User: The target is an Rv3235 family protein from Demequina, possibly just one domain: MSAAALTGVSLTAPAVRHSGKQLGNPAPLACTVAKAVVEAILGGPDLTPVHRWLEPELRKKLERQRSLAKRAGQTGGQVRVLRSRVDRIDAFTSEVAIVVATPARTRAVAMRMEVAHGRWITTLLDLI

The starting design is a 63-residue minibinder: MKVKIPNPRTMRDVLLALSKDYGIDILSVDREREDGKNYFIVLVEKDGKEYIKKVKYTPERNQ

Folding the sequences together gives this model.
């Protein structure tokens, strides 16, 4: 079945502004976060632009990885998102696989995103 | 898998397990449901050749 069937019409008579309360497809945000994270842990710019979408302990882990890469002489490199796949676990939890091109080779990023305070927050992230 | 995850629950479980095969690049991930069973369909590249890995998984939660 196509993914289009998952975007069916909502027939609820919602309270004002409810279109934003049920978070939609996390893929665009996940792709933005994945690109920034992979660039950072390869020695590029820090995670400031995306820090609000990262659970604090995860962010600390990733900044440590970045620091180690920079100390090893790595200067980052351009990362390009090629594709993504969302596996929605429930209304508030999604896993996203993001395939990226890095200077060395094609890699996948496995992310777990959870809704907190009205936004998707990354709680797990692995560069495969 | 030598250290196995005999019933992966998530995309992350599957991708981490596949990454243990040295020299594999993950090119895409899709989902398929067949006969009531759930599968990830993962396109991988190794030694310049593409392979499809169909991996059964048990969804983490009954949503």
């Amino acid at each position: 079945m196509s993914a289009a069937a998952l975007t069916g019409v909502s027939l609820t008579a919602p309270a004002v502004r409810h279109s934003g309360k049920q978070l939609g497809n996390p893929a665009p945000l996940a792709c933005t976060v994945a690109k920034a994270v992979v660039e950072a842990i390869l020695g590029g710019p820090d995670l400031t632009p995306v820090h609000r979408w990262l659970e604090p302990e995860l962010r600390k882990k990733l900044e440590r990885q970045r620091s180690l890469a920079k100390r090893a002489g790595q200067t980052g490199g351009q990362v390009r998102v090629l594709r993504s796949r969302v596996d929605r676990i429930d209304a508030f939890t999604s896993e996203v696989a993001i395939v990226v091109a890095t200077p060395a080779r094609t890699r996948a990023v496995a992310m777990r995103m959870e809704v907190a305070h009205g936004r998707w927050i990354t709680t797990l992230l692995d560069l495969i | 898998m030598k250290v196995k995850i005999p019933n992966p629950r998530t995309m992350r479980d599957v991708l981490l397990a596949l990454s243990k095969d040295y020299g594999i690049d993950i090119l895409s991930v899709d989902r398929e449901r067949e006969d009531g069973k759930n599968y990830f369909i993962v396109l991988v590249e190794k030694d310049g050749k593409e392979y499809i890995k169909k991996v059964k998984y048990t969804p983490e939660r009954n949503q």

Where do they meet?

Expert: On the target's strands, where Arg83, Arg85, Asp87, Glu95, Arg105 and Asp126 supply charges, and Ala97, Val99, Ala108 and Ile128 offer nonpolar surface. The binder mainly uses its first helix and first strand. Every residue we discuss numbered above 63 is the target's; the others are the binder's. All structures and binding changes here are computed, not observed.

User: The first round combines Thr10Ile, Ile24Ala and Lys56Glu. Thr10, in a loop, hydrogen-bonds to Glu95, Ile24 grazes Arg105, and Lys56 has no steady contact. Say whether this raises binding.

Expert: It doesn't; predicted binding falls, so the start remains the working design. Ile10 rests against Glu95 but cannot make that hydrogen bond, and Ala24 leaves Arg105. No single edit can be blamed.

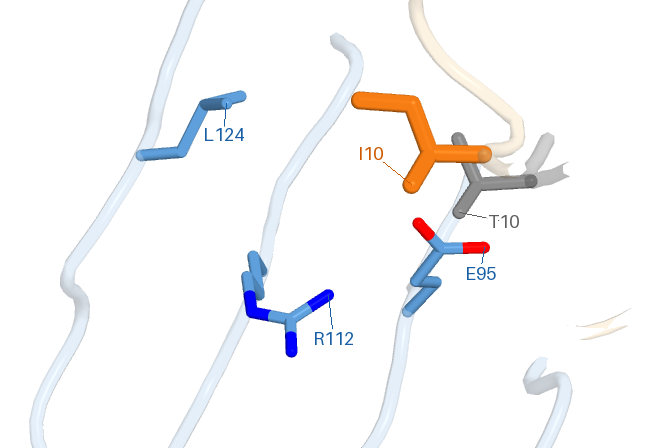
Thr10Ile near Glu95, Arg112 and Leu124, with the old side chain gray, the new orange and target residues blue. Only one of the repeated predictions is pictured each time, with dashes for its possible hydrogen bonds; some don't hold up in repeat predictions, and the text doesn't count them.

User: Ser28, on the first strand, brushes Arg83 and Val99. Where does Ser28Asp stand against the working design?

Expert: Far ahead in the prediction, and it is kept. Asp28 forms a salt bridge with Arg83, so a short acid probably suits this positive spot. Leu15, Val29 and Phe40 gain nonpolar contacts, although Thr10 loses its hydrogen bond.

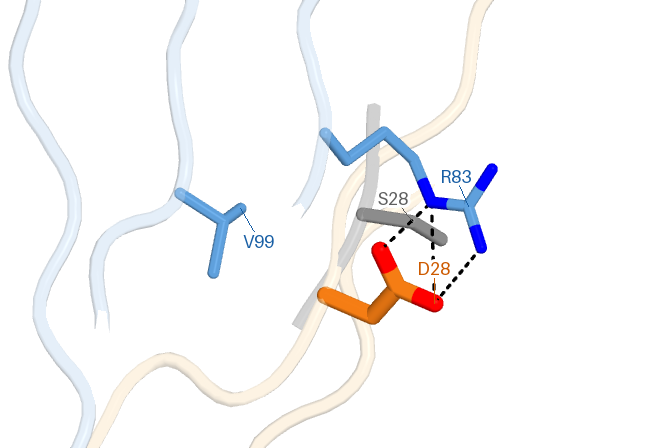
Ser28Asp with Arg83 and Val99.

User: On that strand, Val29 lies against Val99 and Asp30 pairs with Arg85. Do Val29Thr and Asp30Glu leave the target bound more firmly?

Expert: No, far less firmly by prediction, and both are dropped. The model cannot place this binder reliably. A hydroxyl on nonpolar surface or an overlong acid could be responsible.

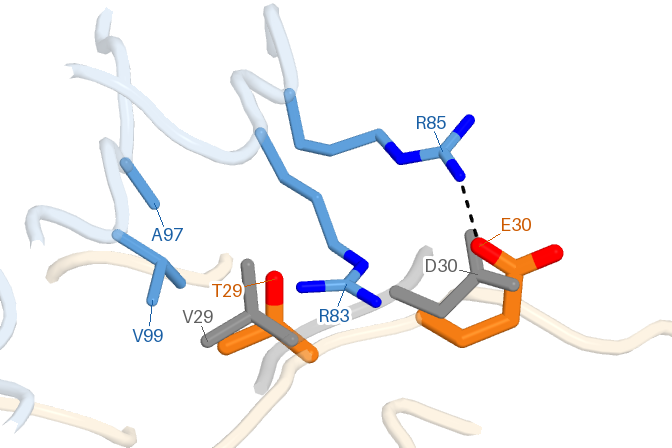
Val29Thr and Asp30Glu with Arg83, Arg85, Ala97 and Val99.

User: Leu27 skims Val99 and Thr106, and Asp28 pairs with Arg83. How do Leu27Met and Asp28Glu affect the thermodynamic favourability of binding?

Expert: Its computed value drops sharply, so neither stays. Again no trustworthy arrangement emerges. Keeping the charge isn't enough here, though methionine could be the cause as easily as the longer acid.

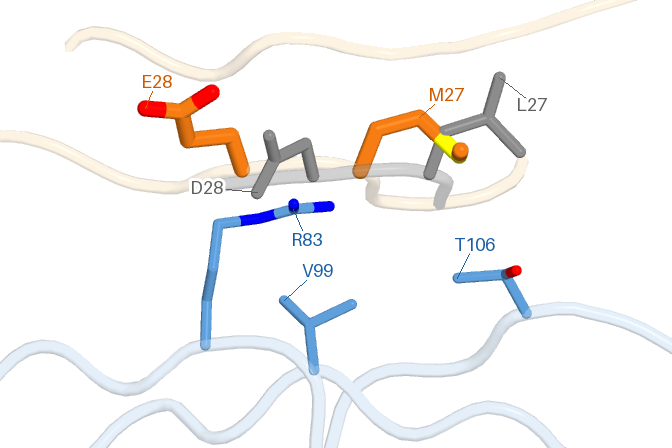
Leu27Met and Asp28Glu with Arg83, Val99 and Thr106.

User: Thr10 still leans on Glu95. Say whether Thr10Ser raises binding.

Expert: It doesn't; predicted binding is flat, and the edit is set aside. Serine hardly reaches Glu95, suggesting that threonine's methyl contributes little.

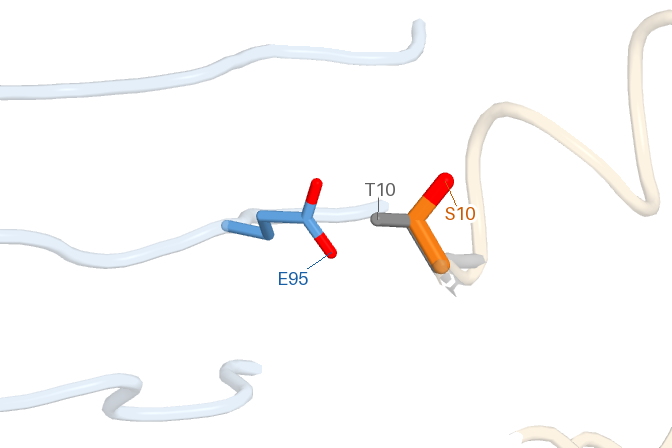
Thr10Ser with Glu95.

User: Now Thr10Ser comes with Glu45Lys, on the second strand, where Glu45 has no lasting target contact. Where does this pair stand?

Expert: Ahead, the model predicts, and both join the working design. Since Ser10 alone is neutral, Lys45 or the combination likely matters. Leu16 regains contact with Asp126, but Lys45 makes none, leaving the mechanism unclear.

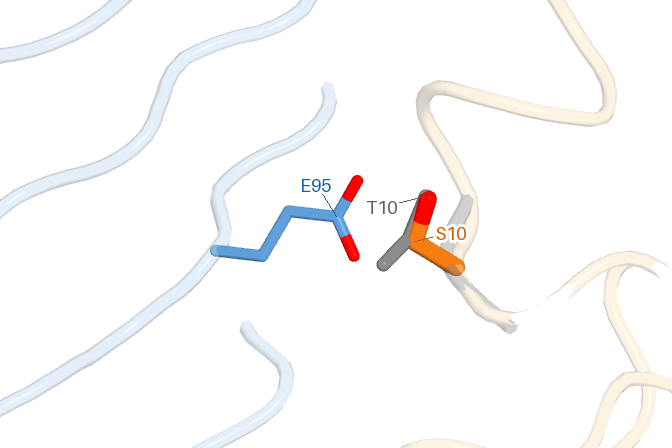
Thr10Ser with Glu95.

User: Asp30 pairs with Arg85, while the loop residue Arg61 pairs with Asp87 and hydrogen-bonds to Arg88's backbone. Do Asp30Asn and Arg61Gln give a firmer hold?

Expert: No, a much weaker predicted one, and they are discarded. Asn30 only hydrogen-bonds to Arg85, and Gln61 loses touch. Removing two salt bridges at once plausibly explains it.

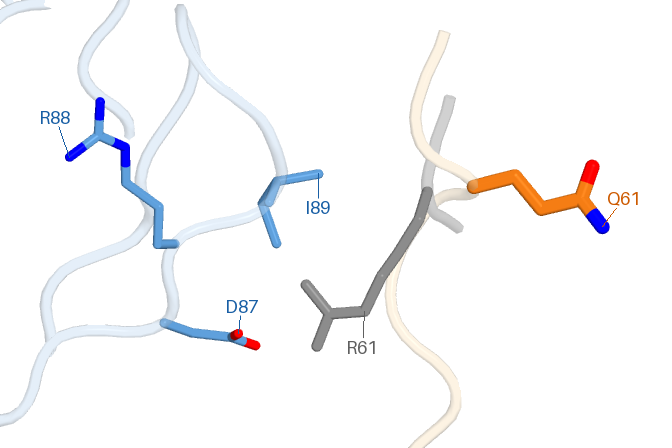
Arg61Gln with Asp87, Arg88 and Ile89.

User: Neither Ile24, in a loop, nor Lys56, on the third strand, now contacts the target steadily. How do Ile24Ala and Lys56Glu affect favourability?

Expert: It is essentially unaffected in the model, so the working design stands. Both replacements stay clear of the target. This hints that Ile10 causes the first round's loss, though the surrounding design differs.

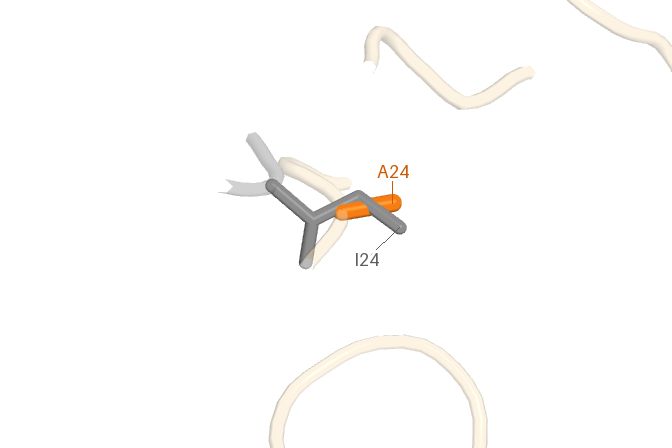
Ile24Ala, with no target residue close enough to draw.

User: Lys53, on the third strand, is also off the interface. Say whether Lys53Ile raises binding.

Expert: It doesn't; it lowers predicted binding and isn't kept. Ile53 makes no contact, but Met11 and Arg12 lose backbone hydrogen bonds to Glu95. Any effect is presumably indirect.

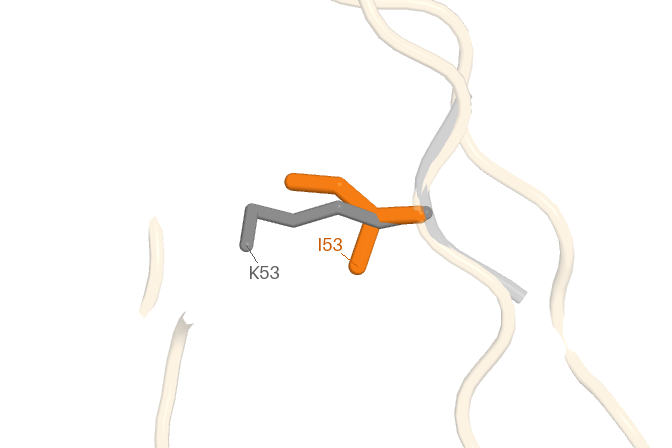
Lys53Ile, with no target residue nearby.

User: Glu34 is on the first strand, without a steady target partner. Where does Glu34Lys stand?

Expert: Level in the prediction, so it isn't adopted. Lysine finds no partner either, probably why reversing the charge matters little.

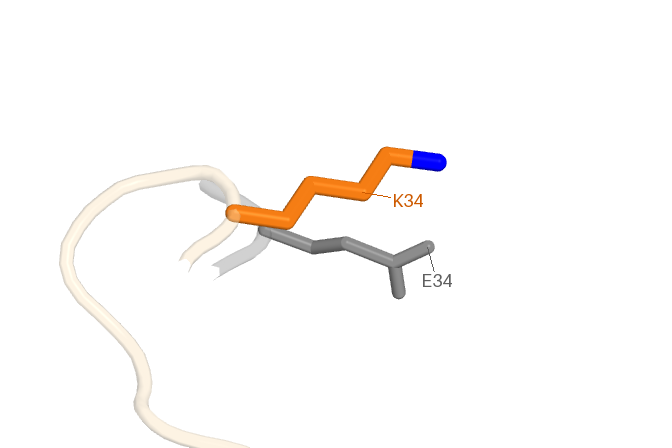
Glu34Lys, with no target residue within drawing range.

User: Does Lys56Glu alone, at that noncontacting position, bind the target more firmly?

Expert: No, about as firmly, the model says, and Lys56 stays. Glu56 touches nothing on the target, while Arg12 slips off Leu124 and Leu16 off Asp126 at no evident cost.

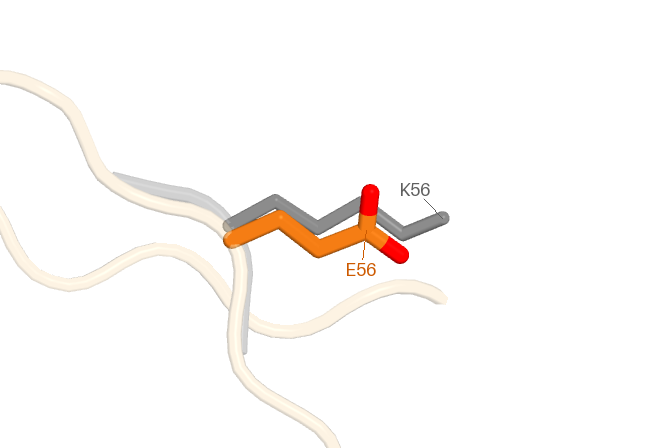
Lys56Glu, with no target residue nearby.

User: How does combining Lys53Ile and Lys56Glu, both off the interface, affect favourability?

Expert: It is computed to be about unchanged, and neither is retained. Both remain out of contact, so the contacts don't explain why Ile53's earlier penalty disappears.

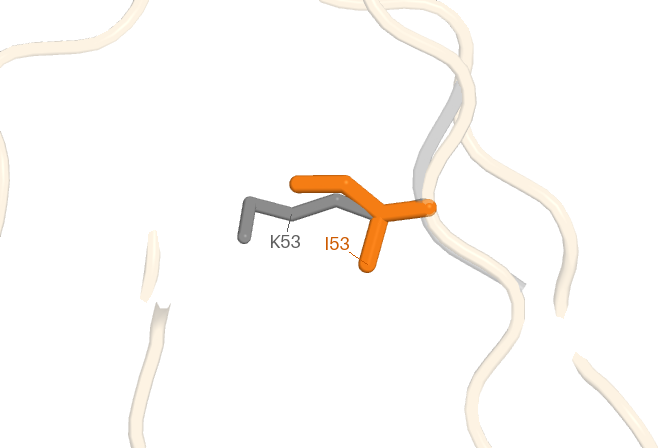
Lys53Ile, with no target residue close enough to show.

User: Ile24Ala, Glu34Lys and Lys53Ile together replace three residues lacking steady contacts. Say whether they raise binding.

Expert: They do in the prediction, and all three carry forward. None touches the target, and Leu16 loses Asp126. The contacts don't account for the gain, and no edit earns individual credit.

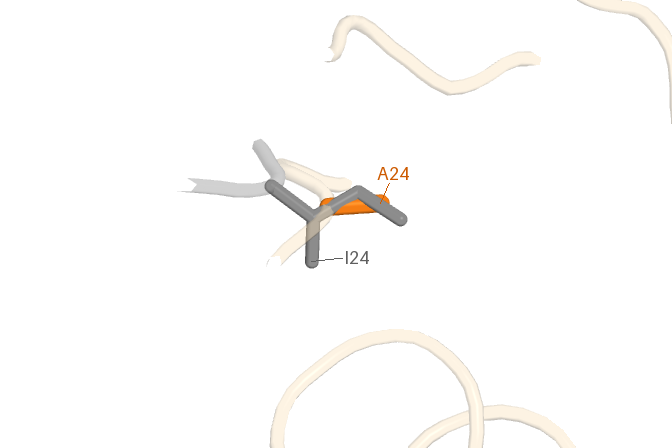
Ile24Ala, with no target residue nearby.

User: Leu27 grazes Val99 and Thr106, Asp28 pairs with Arg83, and Arg31 pairs with Asp87 while hydrogen-bonding to Val86's backbone. Where does a variant with Leu27Met, Asp28Val and Arg31Lys stand?

Expert: Far behind by prediction, so it is dropped. The binder shifts: Met27 meets Arg83, Val28 brushes Arg85, and Lys31 keeps Asp87 but loses Val86. Asp25's salt bridge to Arg105 goes too. Losing the acid facing Arg83 is a likely contributor.

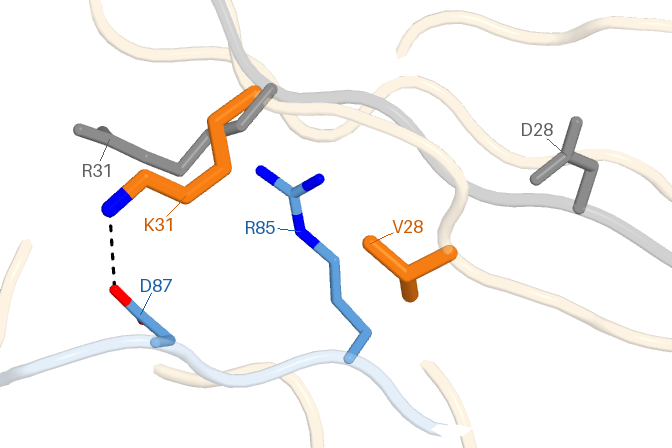
Arg31Lys and Asp28Val with Arg85 and Asp87, the old binder overlaid on the new pose.

User: Met11, in the helix, nestles against Glu95, Val96 and Ala97, and Phe40, on the second strand, also meets Ala97. Do Met11Leu and Phe40Tyr tighten binding?

Expert: No, the modelled hold is far looser, and neither is kept. The binder moves, Leu11 retains only Ala97, and Tyr40 hydrogen-bonds to Asp87 instead. Branched leucine may fit worse than flexible methionine, or the hydroxyl may draw the ring away.

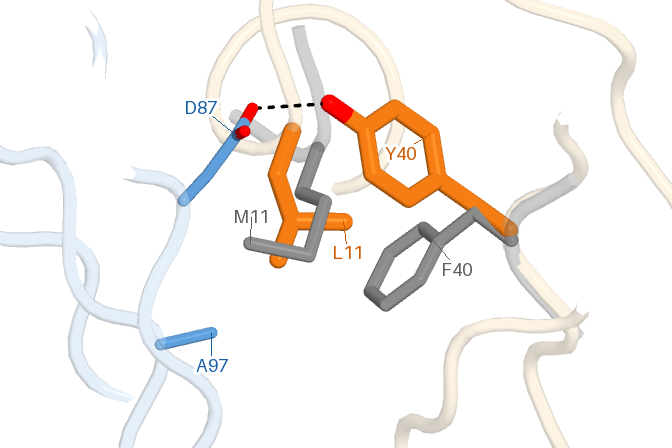
Met11Leu and Phe40Tyr with Asp87 and Ala97, the old binder overlaid on the new pose.

User: In the helix, Leu16 rests on Ile128 and Ser19 skims it; on the strand, Arg31 grips Asp87 and Val86. How do Leu16Lys, Ser19Ala and Arg31Gln affect favourability?

Expert: It goes down in the model, and the working design stands. Lys16 and Ala19 only graze Ile128. Gln31 keeps the Val86 bond and touches Arg85, but loses Asp87. Poorer nonpolar packing and the missing salt bridge may both contribute.

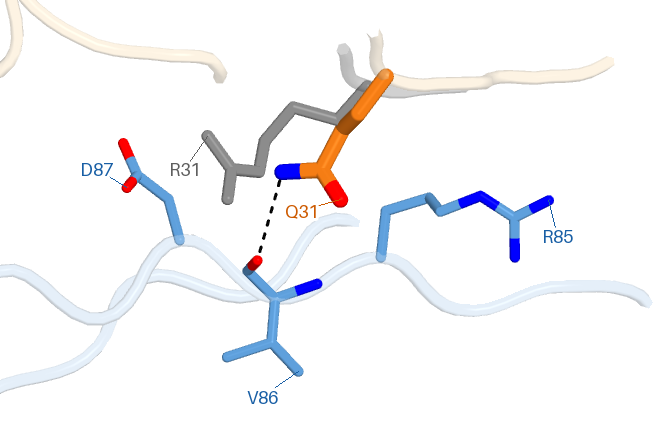
Arg31Gln with Arg85, Val86 and Asp87.

User: The helix's Leu15 sits against Ala108 and Ile128, and Leu27 brushes Val99 and Thr106. Say whether Leu15Phe with Leu27Ile raises binding.

Expert: It doesn't; predicted binding falls steeply, so both are discarded. Ile27 settles on Thr106, and Phe15 additionally reaches Ala97, which Phe40 loses. The ring may crowd this patch, though its effect isn't isolated.

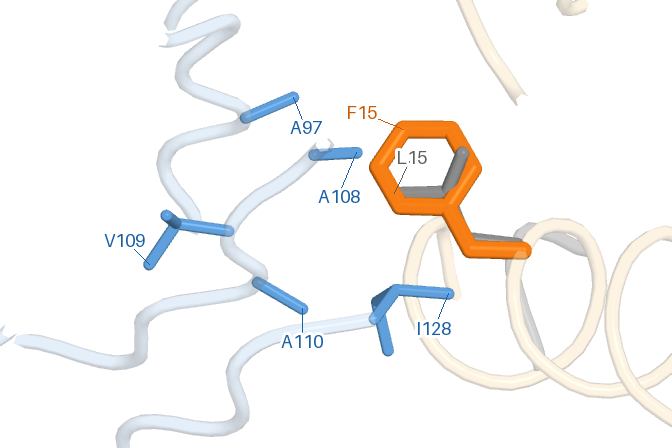
Leu15Phe with Ala97, Ala108, Val109, Ala110 and Ile128.

User: Arg31 holds Asp87 and Val86, and Arg61 now hydrogen-bonds to Ile89's backbone. Where does Arg31Lys with Arg61Lys stand?

Expert: Far behind in the prediction, and both arginines stay. Lys31 preserves its bonds, but Lys61 loses its own, and Leu15, Val29 and Phe40 lose nonpolar contacts. Arginine's broader hydrogen-bonding group may help seat the binder in a way charge alone cannot.

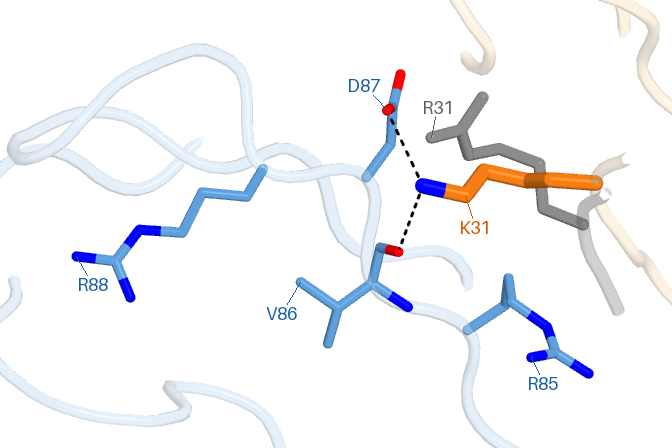
Arg31Lys with Arg85, Val86, Asp87 and Arg88.

User: Ser10 grazes Glu95, and Phe40 lies on Ala97. Do Ser10Asn and Phe40Leu bind the target more firmly?

Expert: No, about as firmly by prediction, so neither is adopted. Asn10 still just brushes Glu95, and Leu40 loses contact, suggesting the ring is dispensable.

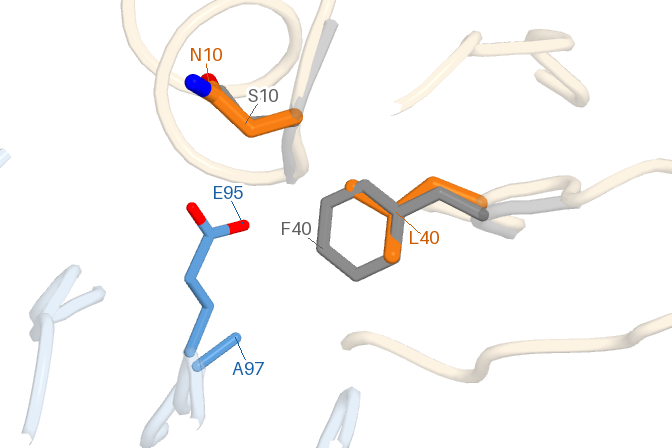
Ser10Asn and Phe40Leu with Glu95 and Ala97.

User: Which design is best overall?

Expert: The one carrying Thr10Ser, Ile24Ala, Ser28Asp, Glu34Lys, Glu45Lys and Lys53Ile, predicted to bind far better than the start, with a confidently modelled interface: MKVKIPNPRSMRDVLLALSKDYGADILDVDRERKDGKNYFIVLVKKDGKEYIIKVKYTPERNQ

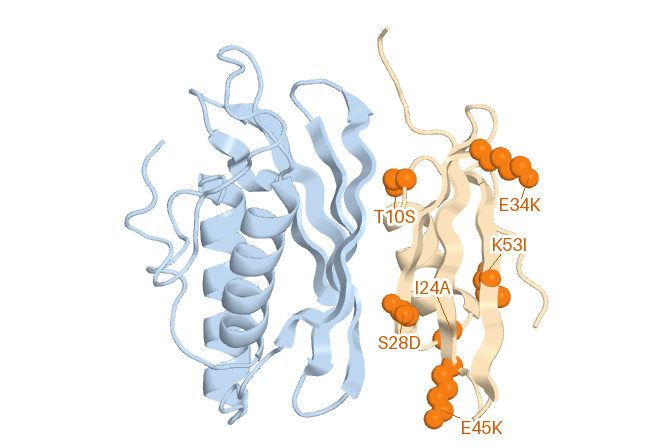
The final complex, target pale blue and binder pale orange, with side chains that differ from the start as orange spheres.

User: What does this target want from a binder?

Expert: The predictions favor a strand with acids facing the target's arginines: Asp25 to Arg105, Asp28 to Arg83 and Asp30 to Arg85. Asp28 is the clearest single gain. They also favor arginines at binder positions 31, for Asp87 and Val86, and 61, for the backbone around Ile89. Arg12 pairs with Asp126 and Tyr57 bonds to Asp87, though neither is varied.

Between these charges, the modelled fit uses nonpolar side chains of moderate size: Met11 on Ala97, Leu15 and Ile26 on Ala108, Leu16 on Ile128 and Val29 on Val99. Position 10 accepts small polar residues, and position 40 tolerates leucine.

The predictions argue against lengthening or neutralizing the acids at 28 and 30, replacing the arginines at 31 and 61, or adding bulk, branching or polarity to the nonpolar patch. Those warnings come from combined edits, so each individual cause remains an inference.